A leucine on one of the target's helices, with alanine, valine and methionine nearby and two lysines just before it in the chain, marks the site explored here. The target is a DJ-1/PfpI domain-containing protein from Dikarya, and its partner is a 90-residue minibinder. All structures and binding effects described here come from computation rather than measurement.

Target sequence: MRNTKSLLRIGVMLESVQLLDIAGIDIFGNLGKDYLTSVQSMMPQAAQYLDIAPKIEWHYVSSTMEPMTLTPSTKIIPTETYDDCPRDLDIVLTGGPLVSVRPEAADRYMKEAWETTRVWMTTCVGAMWLADSGVLDGHNATTNRGVLPAAKKLHPKVNWLDQRWVIDEKPYAGEGKGELWTGGGAGAGLDMIGTYVLNNFNQSFVNSMSLLPLQMGPDIEKGQFYTN

Starting binder: ISDENLDISLKRDDKRGVHIVTVTADGAIYDIDIKADDPEVKQMSDNQLMFLGFMIMSQARQGQKTEIDATIHLTVDGKDETIDVSLKKN

Co-folded model of the target and the binder:
């Protein structure tokens, strides 16, 4: 069993995002050592997974330190600005903003962190922010399905696929394989993240602590593809 | 909107102080006038402006708010309509 990372560092880009686009972080949260410790009295099975559960270091990042309003009027206080956010996180999640106004600081962060972040995840129109920065050129990707026609017109150097999520390799300067995971709508993004943790953590652990309690069960083989 | 029936283009109109994003979709032509002096718009590349125009058109058709002041000129069957889309979030 090779779930050896004792610290998992996750960044979440907050700028005007739809809450459901980033809600998949709860799937990661249920795998954290602090969470397992906090629920152990109610969920005794947590005890058997404590040794393999990582500590999670959360980075909620925005252009300013002001509370960020998401849908539906939920406010999240950032932990840091883009300029202060580490460029070498394990995972960065970029959700789709309500209005496509991308701050210069977010663009700078994405360009500077691209090759030193191991896994970059997007949901909804979050892939359009990466495409605007230029880092998606030559990659397989997807975005919100309703936006794919515009994405193809505006970013023809990206290979846009009509799938619920797309997995590609990306440059990475550190140890291990750089990965790019782009999801369609928010529901596809939830299934995408569920699939990621099934592939990258002990499956008994993932199912017992995260997916079954959330009543999720992504189809690893077919869930990537639309049926209509 | 099929890939074959969509076109997006950008024109700058310095006299009126706007960027004009033209979206042609399924026989309808949308001209979205975006105010060029908006501080957030000043930071945008051509592709960002064109995507913004597409999103403004899409959100306005669904009755949704946008964060950028814009005017939409719609032409269908030779009849012009103007829809002012203004969003001041405070």
């Amino acid at each position: 069993m090779r779930n050896t990372k004792s610290l998992l560092r996750i960044g979440v880009m907050l700028e005007s995002v739809q809450l459901l686009d980033i809600a998949g972080i709860d799937i990661f949260g249920n795998l954290g050592k602090d969470y397992l410790t906090s629920v152990q009295s109610m969920m005794p099975q947590a005890a058997q997974y404590l040794d393999i559960a990582p500590k999670i270091e959360w980075h909620y990042v925005s252009s300013t330190m002001e509370p960020m309003t998401l849908t539906p009027s939920t406010k999240i206080i950032p932990t840091e600005t883009y300029d202060d956010c580490p460029r070498d996180l394990d995972i960065v999640l970029t959700g789709g903003p309500l209005v496509s106004v991308r701050p210069e600081a977010a663009d700078r962060y994405m360009k500077e962190a691209w090759e030193t972040t191991r896994v970059w995840m997007t949901t909804c129109v979050g892939a359009m922010w990466l495409a605007d920065s230029g880092v998606l050129d030559g990659h397989n990707a997807t975005t919100n399905r309703g936006v794919l026609p515009a994405a193809k017109k505006l970013h023809p150097k990206v290979n846009w696929l009509d799938q619920r999520w797309v997995i590609d390799e990306k440059p990475y300067a550190g140890e291990g394989k750089g990965e790019l995971w782009t999801g369609g709508g928010a529901g596809a993004g939830l299934d995408m993240i569920g699939t990621y943790v099934l592939n990258n953590f002990n499956q008994s652990f993932v199912n017992s602590m995260s997916l079954l309690p959330l009543q999720m069960g992504p189809d690893i083989e077919k869930g990537q593809f639309y049926t209509n | 909107i099929s890939d074959e029936n969509l076109d997006i283009s950008l024109k700058r109109d310095d006299k009126r102080g706007v960027h004009i994003v033209t979206v042609t979709a399924d026989g309808a032509i949308y001209d979205i006038d975006i105010k060029a002096d908006d501080p957030e718009v000043k930071q945008m590349s051509d592709n960002q402006l064109m995507f913004l125009g597409f999103m403004i058109m899409s959100q306005a058709r669904q009755g949704q708010k946008t964060e950028i002041d814009a005017t939409i000129h719609l032409t269908v069957d030779g009849k012009d309509e103007t829809i002012d889309v203004s969003l001041k979030k405070n």

That leucine is target Leu154. At the start, the binder meets it and its neighbours through strand 1 and helix 2, while binder Glu40 and Met44 rest against target Val101. Every swap is made in the binder, and each design is built from the running best and compared with it.

What happens with D3L and M55R? Binder Asp3, in a loop, forms a salt bridge with target Lys152, and Met55 in helix 2 grazes target Val147.

Result: The pair is predicted to weaken binding, and no reliable pose emerges. Leucine cannot keep the salt bridge, and arginine brings a charge toward a nonpolar side chain, so either swap could be responsible.

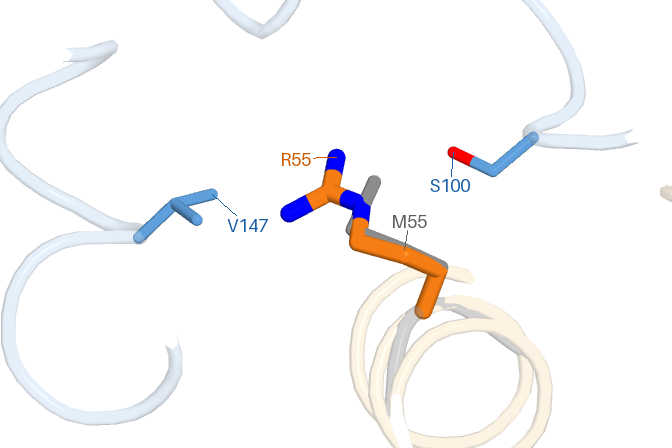
M55R is laid onto the earlier pose near target Ser100 and Val147, with the old side chain gray, the new one orange and target residues blue. Each close-up shows one of several predicted models, with close polar atoms joined by dashes; the discussion ignores those that don't recur across predictions.

How do F54S and E67I fare? Binder Phe54 in helix 2 lies against target Ala150, while Glu67 in strand 4 only brushes target Val99.

Result: The modelled interaction gets weaker, and the binder's placement is uncertain. A small, polar serine probably covers target Ala150 poorly, though its effect cannot be separated from that of E67I.

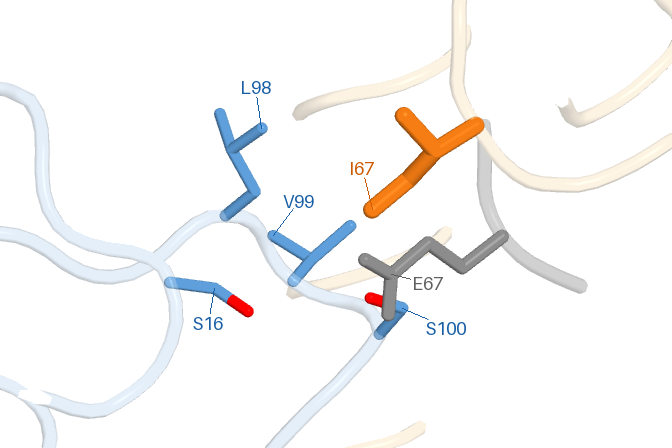
E67I is shown with target Ser16, Leu98, Val99 and Ser100.

What does I68P do? Binder Ile68 sits in strand 4 and has no lasting contact with the target.

Result: This swap is predicted to be neutral and is not kept. Proline makes no lasting contact either. It often disrupts strands, but this position seems to matter little to the interface.

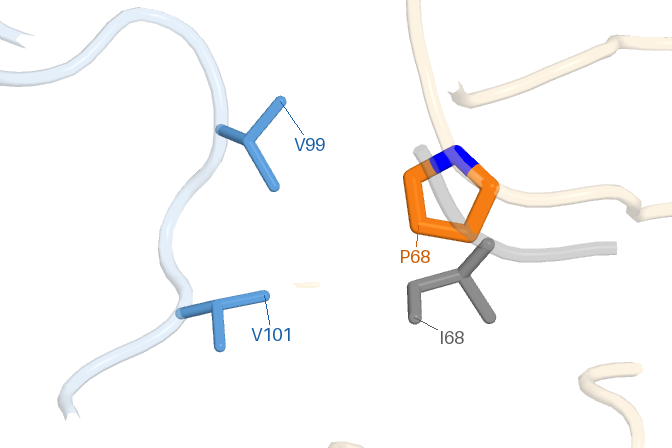
I68P is shown with target Val99 and Val101.

What follows from F54M and E67R? These replace the binder's ring on target Ala150 and its glutamate at the edge of target Val99.

Result: Together they are predicted to diminish binding. Binder Met54 still meets target Ala150, while Arg67 finds no steady partner. A flexible chain may cover this surface less well than a flat ring, or the charge reversal may be unfavorable.

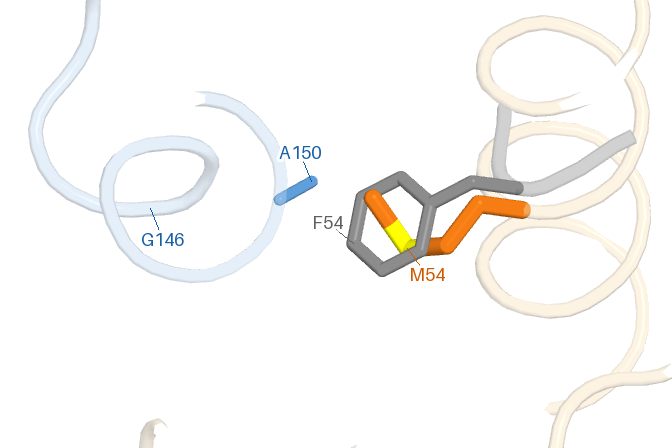
F54M appears beside target Gly146 and Ala150.

How does the design respond to N47T and F54L? In binder helix 2, Asn47 hydrogen-bonds to the backbone of target Leu154, and Phe54 covers target Ala150.

Result: The modelled interaction gets much weaker, with no dependable pose. Threonine may be too short for the hydrogen bond and tends to suit helices poorly, while leucine offers less surface than phenylalanine. Both could contribute.

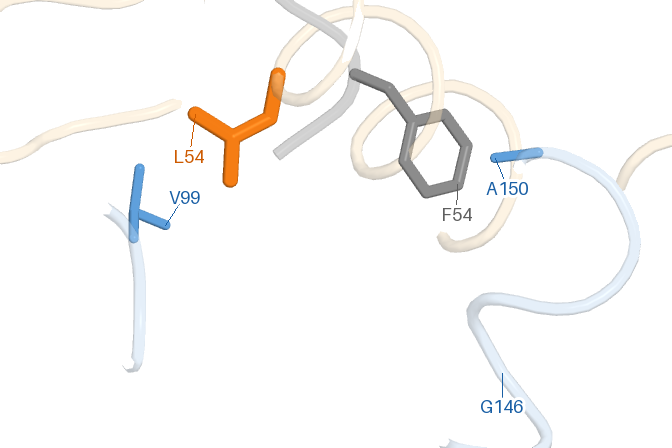
F54L is drawn with target Val99, Gly146 and Ala150.

What comes of I8W and F51T? Binder Ile8 in strand 1 touches target Ala150 and Leu154. Binder Phe51 in helix 2 nestles among target Val125, Met128, Val147 and Leu154.

Result: This design is predicted to be strongly deleterious, and its position on the target is unresolved. Threonine probably leaves the hydrophobic pocket underfilled, and tryptophan may crowd the target helix.

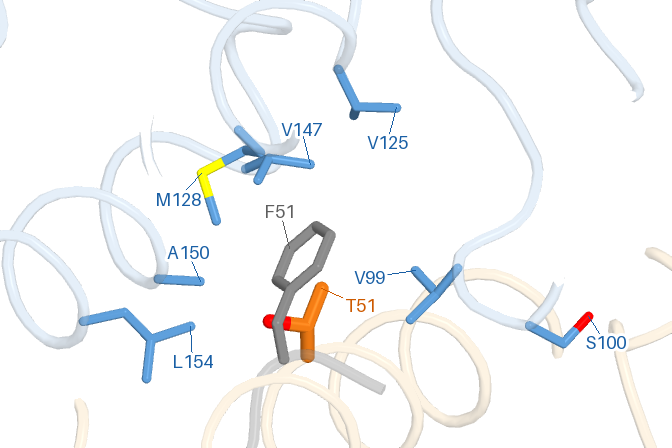
F51T is shown among target Val99, Ser100, Val125, Met128, Val147, Ala150 and Leu154.

What is the effect of L6A with F51Y? Binder Leu6 in strand 1 leans on target Pro149 and Lys153 and makes a backbone hydrogen bond to the latter. Binder Phe51 occupies the pocket.

Result: The swaps are predicted to weaken binding greatly, leaving no trustworthy pose. Alanine can still make backbone bonds but would give up much of leucine's packing, and tyrosine adds a hydroxyl that needs accommodating. This design alone cannot apportion the loss.

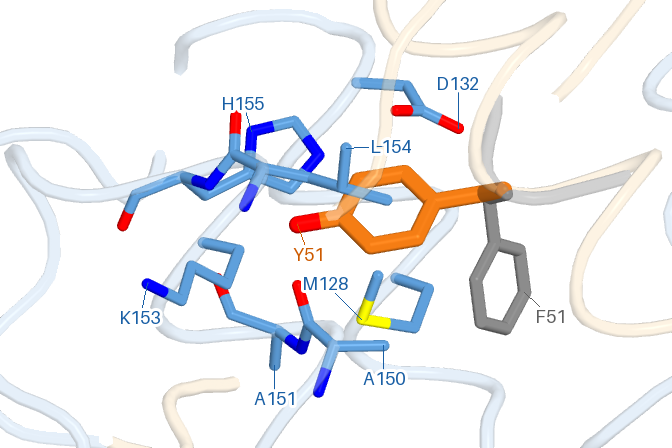
F51Y is laid onto the earlier pose with target Met128, Asp132, Ala150, Ala151, Lys153, Leu154 and His155.

What does F51A do alone? It removes the binder ring that contacts target Val125, Met128, Val147 and Leu154.

Result: Predicted binding diminishes, and the binder cannot be placed with confidence. Here the loss belongs to a single position, most likely because a methyl group cannot span a pocket lined by nonpolar side chains.

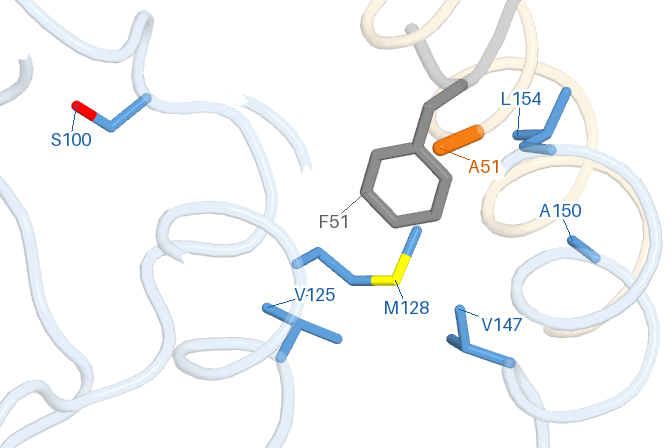
F51A is shown among target Ser100, Val125, Met128, Val147, Ala150 and Leu154.

How do N47W and Q48N fare? In binder helix 2, Asn47 bonds to the backbone of target Leu154, and Gln48 rests against target Asp132.

Result: The modelled interaction stays about the same, so neither swap is kept. The pose shifts, with binder Trp47 lying against target Asp132 and His155, and binder Asn48 hydrogen-bonding to the backbone of target Ser100. The new contacts may roughly repay the lost ones.

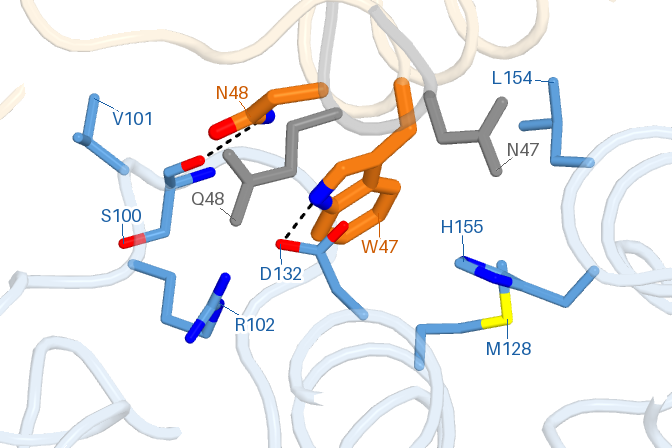
N47W and Q48N appear with target Ser100, Val101, Arg102, Met128, Asp132, Leu154 and His155.

What happens with N47M and F51K? Both original binder residues meet target Leu154, Asn47 through a hydrogen bond and Phe51 from within the pocket.

Result: The combination is predicted to diminish binding sharply, and no clear pose is found. Burying lysine's charge among nonpolar groups would be costly, and methionine cannot donate the hydrogen bond that asparagine can.

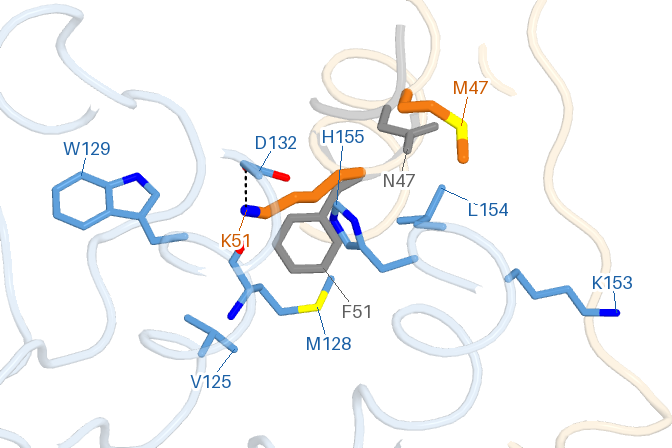
F51K and N47M are drawn with target Val125, Met128, Trp129, Asp132, Lys153, Leu154 and His155.

What about N47H and F51H? Histidines replace both the binder's amide at the backbone of target Leu154 and its phenyl ring in the pocket.

Result: The modelled interaction gets far weaker and the pose is uncertain, so the starting design remains the running best. Histidine is aromatic but smaller and more polar than phenylalanine. A ring alone may not satisfy the pocket, although N47H could share the blame.

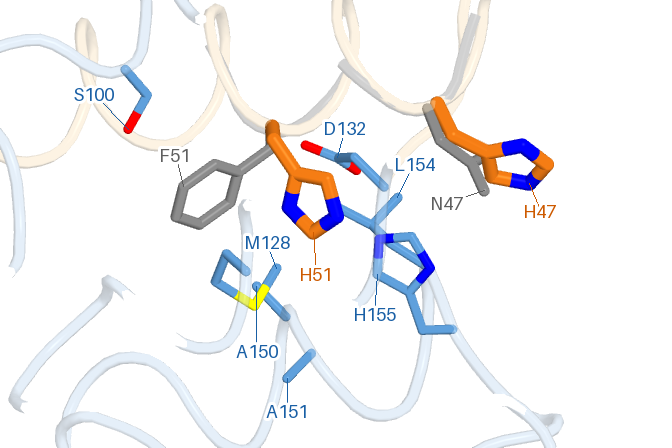
F51H and N47H are laid onto the earlier pose with target Ser100, Met128, Asp132, Ala150, Ala151, Leu154 and His155.

What comes of I8M and F51Y? Binder Ile8 contacts target Ala150 and Leu154, next to the pocket that holds binder Phe51.

Result: The pair is predicted to strengthen binding, and this design becomes the running best. In a shifted pose, binder Met8 reaches target Lys153 as well as Ala150 and Leu154, while binder Tyr51 meets target Ser100, Met128 and Leu154. Elsewhere in the binder, Asn47 settles against target Leu154, Leu74 meets target Val101, and Asp77 hydrogen-bonds to target Ser63.

Unbranched methionine may follow the target helix more closely than isoleucine does, though neither swap is tested alone. Since tyrosine is tolerated here, the earlier loss with L6A and F51Y may owe more to trimming binder Leu6, or tyrosine may depend on Met8.

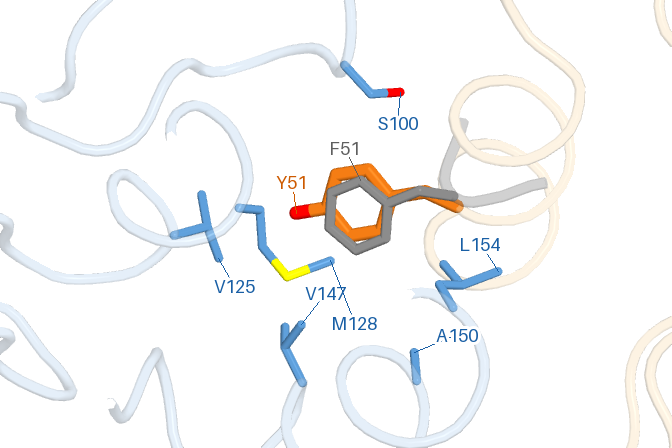
F51Y is shown among target Ser100, Val125, Met128, Val147, Ala150 and Leu154.

How does the design respond to Y51N and I72M? Binder Tyr51 touches target Ser100, Met128 and Leu154, whereas Ile72 in binder strand 4 has no persistent target contact.

Result: These swaps are predicted to be highly deleterious. Binder Asn51 retains only target Leu154, and Met72 remains without a partner. Lost pocket packing is the likelier cause, in keeping with the other small or polar replacements at binder position 51.

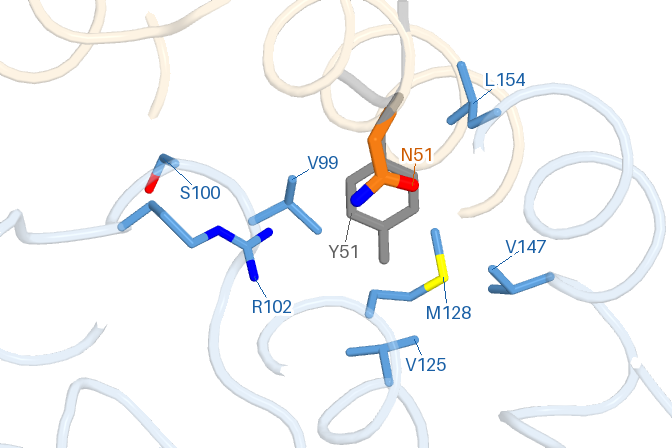
Y51N is drawn with target Val99, Ser100, Arg102, Val125, Met128, Val147 and Leu154.

What follows from D3P and L52F? Binder Asp3 now lies against target Lys152, forms a salt bridge with it, and makes a backbone hydrogen bond to target Lys153. Leu52 in binder helix 2 skims target Ser100.

Result: Predicted binding weakens greatly. Binder Pro3 keeps the packing and backbone bond but loses the salt bridge. Binder Phe52 and Met55 meet target Val99, while the contacts of binder Leu74 with target Val101 and binder Asp77 with target Ser63 disappear. A stiffer, uncharged loop could be at fault, or the added ring could push strand 4 away.

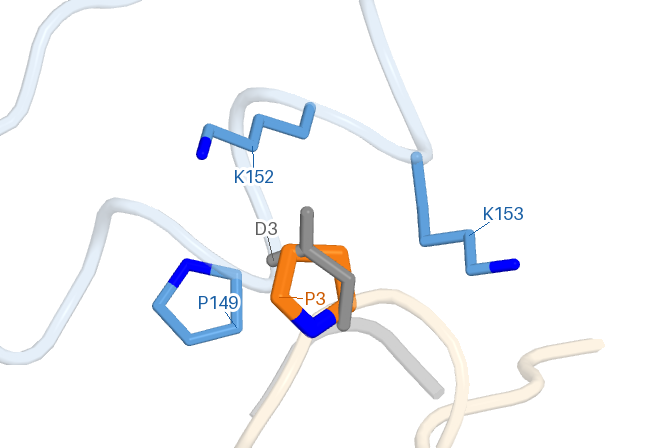
D3P appears beside target Pro149, Lys152 and Lys153.

What does E40A do? In the running best, Glu40 in binder helix 1 makes only glancing contact with target Val101.

Result: The swap is predicted to be beneficial and is carried forward. Alanine touches target Val101 just as lightly, so the contacts do not explain the gain. One possibility is that removing a charge beside a nonpolar surface lowers the cost of shedding water.

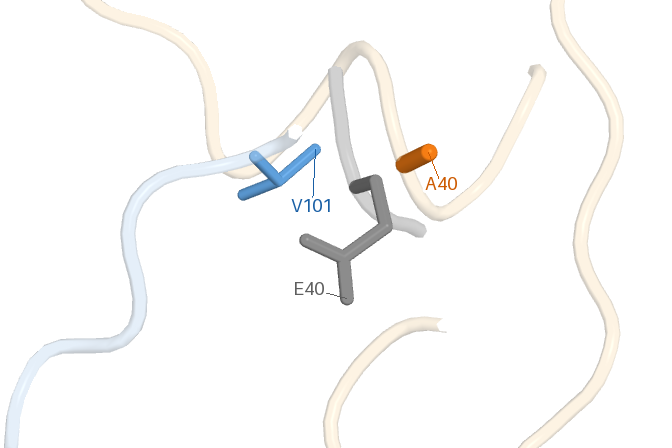
E40A is shown with target Val101.

What is the effect of D3E with L74W? Binder Asp3 has its packing and salt bridge at target Lys152 and its backbone bond to target Lys153. Leu74 in binder strand 4 now rests on target Ser100.

Result: The modelled interaction gets weaker, and the running best stands. Binder Glu3 touches both lysines but makes neither polar interaction, and Trp74 lies against target Val101. Glutamate's extra carbon may spoil the loop's fit despite the conserved charge, though tryptophan's bulk could also matter.

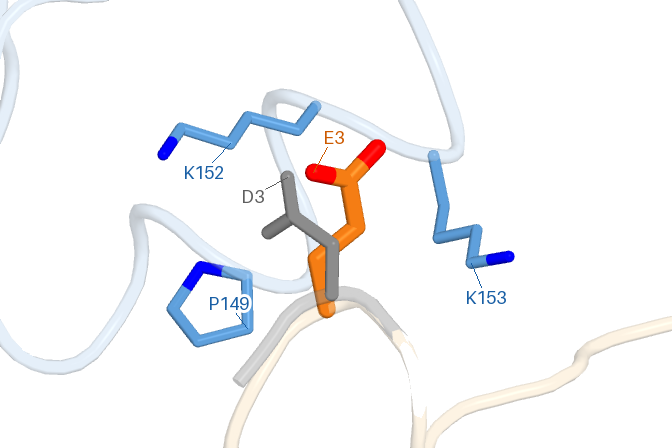
D3E appears beside target Pro149, Lys152 and Lys153.

How do Y51F and M55L fare? Binder Tyr51 now contacts target Met128 and Val147, and binder Met55, a helical turn away, grazes the same valine.

Result: The pair is predicted to boost binding, and both swaps are kept. Binder Phe51 reaches target Ala150 and Leu154 in addition to Met128 and Val147. Binder Leu55 lightly brushes target Leu98 and Val147, and binder Phe54 gains contact with target Val147. Losing the hydroxyl may let the ring seat more snugly, but leucine could also help position the helix.

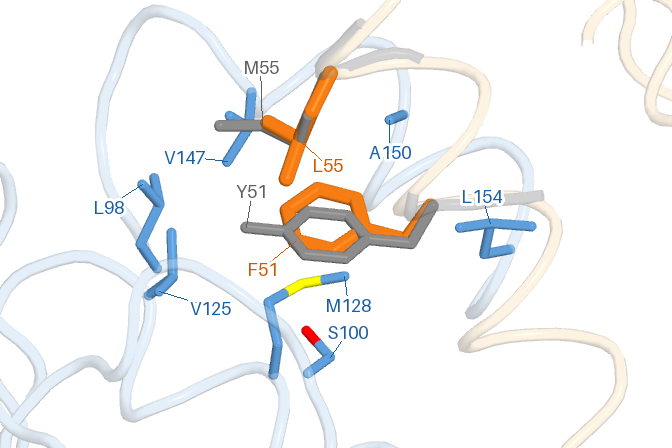
Y51F and M55L are drawn with target Leu98, Ser100, Val125, Met128, Val147, Ala150 and Leu154.

This design is the best overall, with a confidently modelled interface and much stronger predicted binding than the start. It carries I8M, E40A and M55L, and position 51 has returned to phenylalanine.

Final binder: ISDENLDMSLKRDDKRGVHIVTVTADGAIYDIDIKADDPAVKQMSDNQLMFLGFLIMSQARQGQKTEIDATIHLTVDGKDETIDVSLKKN

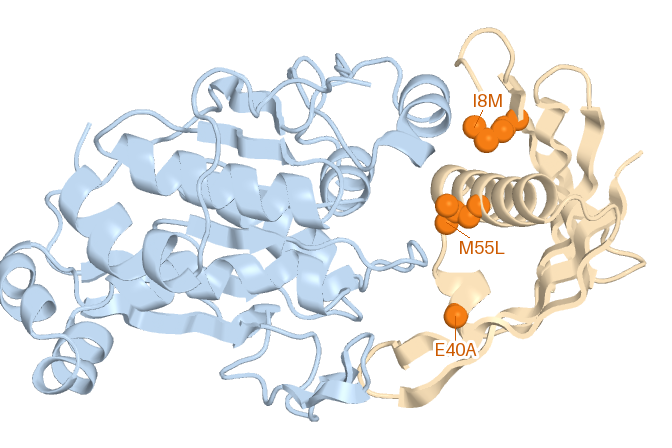
The whole final complex shows the target in pale blue and the binder in pale orange, with side chains that differ from the start as orange spheres.

For this target, the predictions favor a hydrophobic cluster centred on a large, nonpolar ring at binder position 51, facing target Met128, Val147, Ala150 and Leu154. Around it, binder Phe54 covers target Val147 and Ala150, binder Met8 and Met50 meet target Leu154, and binder Leu6 lies along target Pro149 and Lys153. Binder Met44 and Val76 add a second nonpolar patch at target Val101, where alanine is preferred to glutamate at nearby binder position 40.

Hydrogen bonds complete the modelled interface. Binder Asp3 and Leu6 make backbone bonds to target Lys153, and binder Thr75 makes one to target Ser16. Binder Asn47, Gln48 and Asp77 bond to the target's Leu154 backbone, Asp132 and Ser63, respectively, although Asp77 also sits near the like charge of target Glu15. Aspartate remains the favored choice at binder position 3, but its salt bridge is absent from the final model, so its fit may matter as much as its charge.

The predictions argue most clearly against small, charged or strongly polar side chains at binder position 51. They also discourage shrinking binder Leu6 or Phe54 and replacing Asp3, with less certainty because those swaps always come paired with another.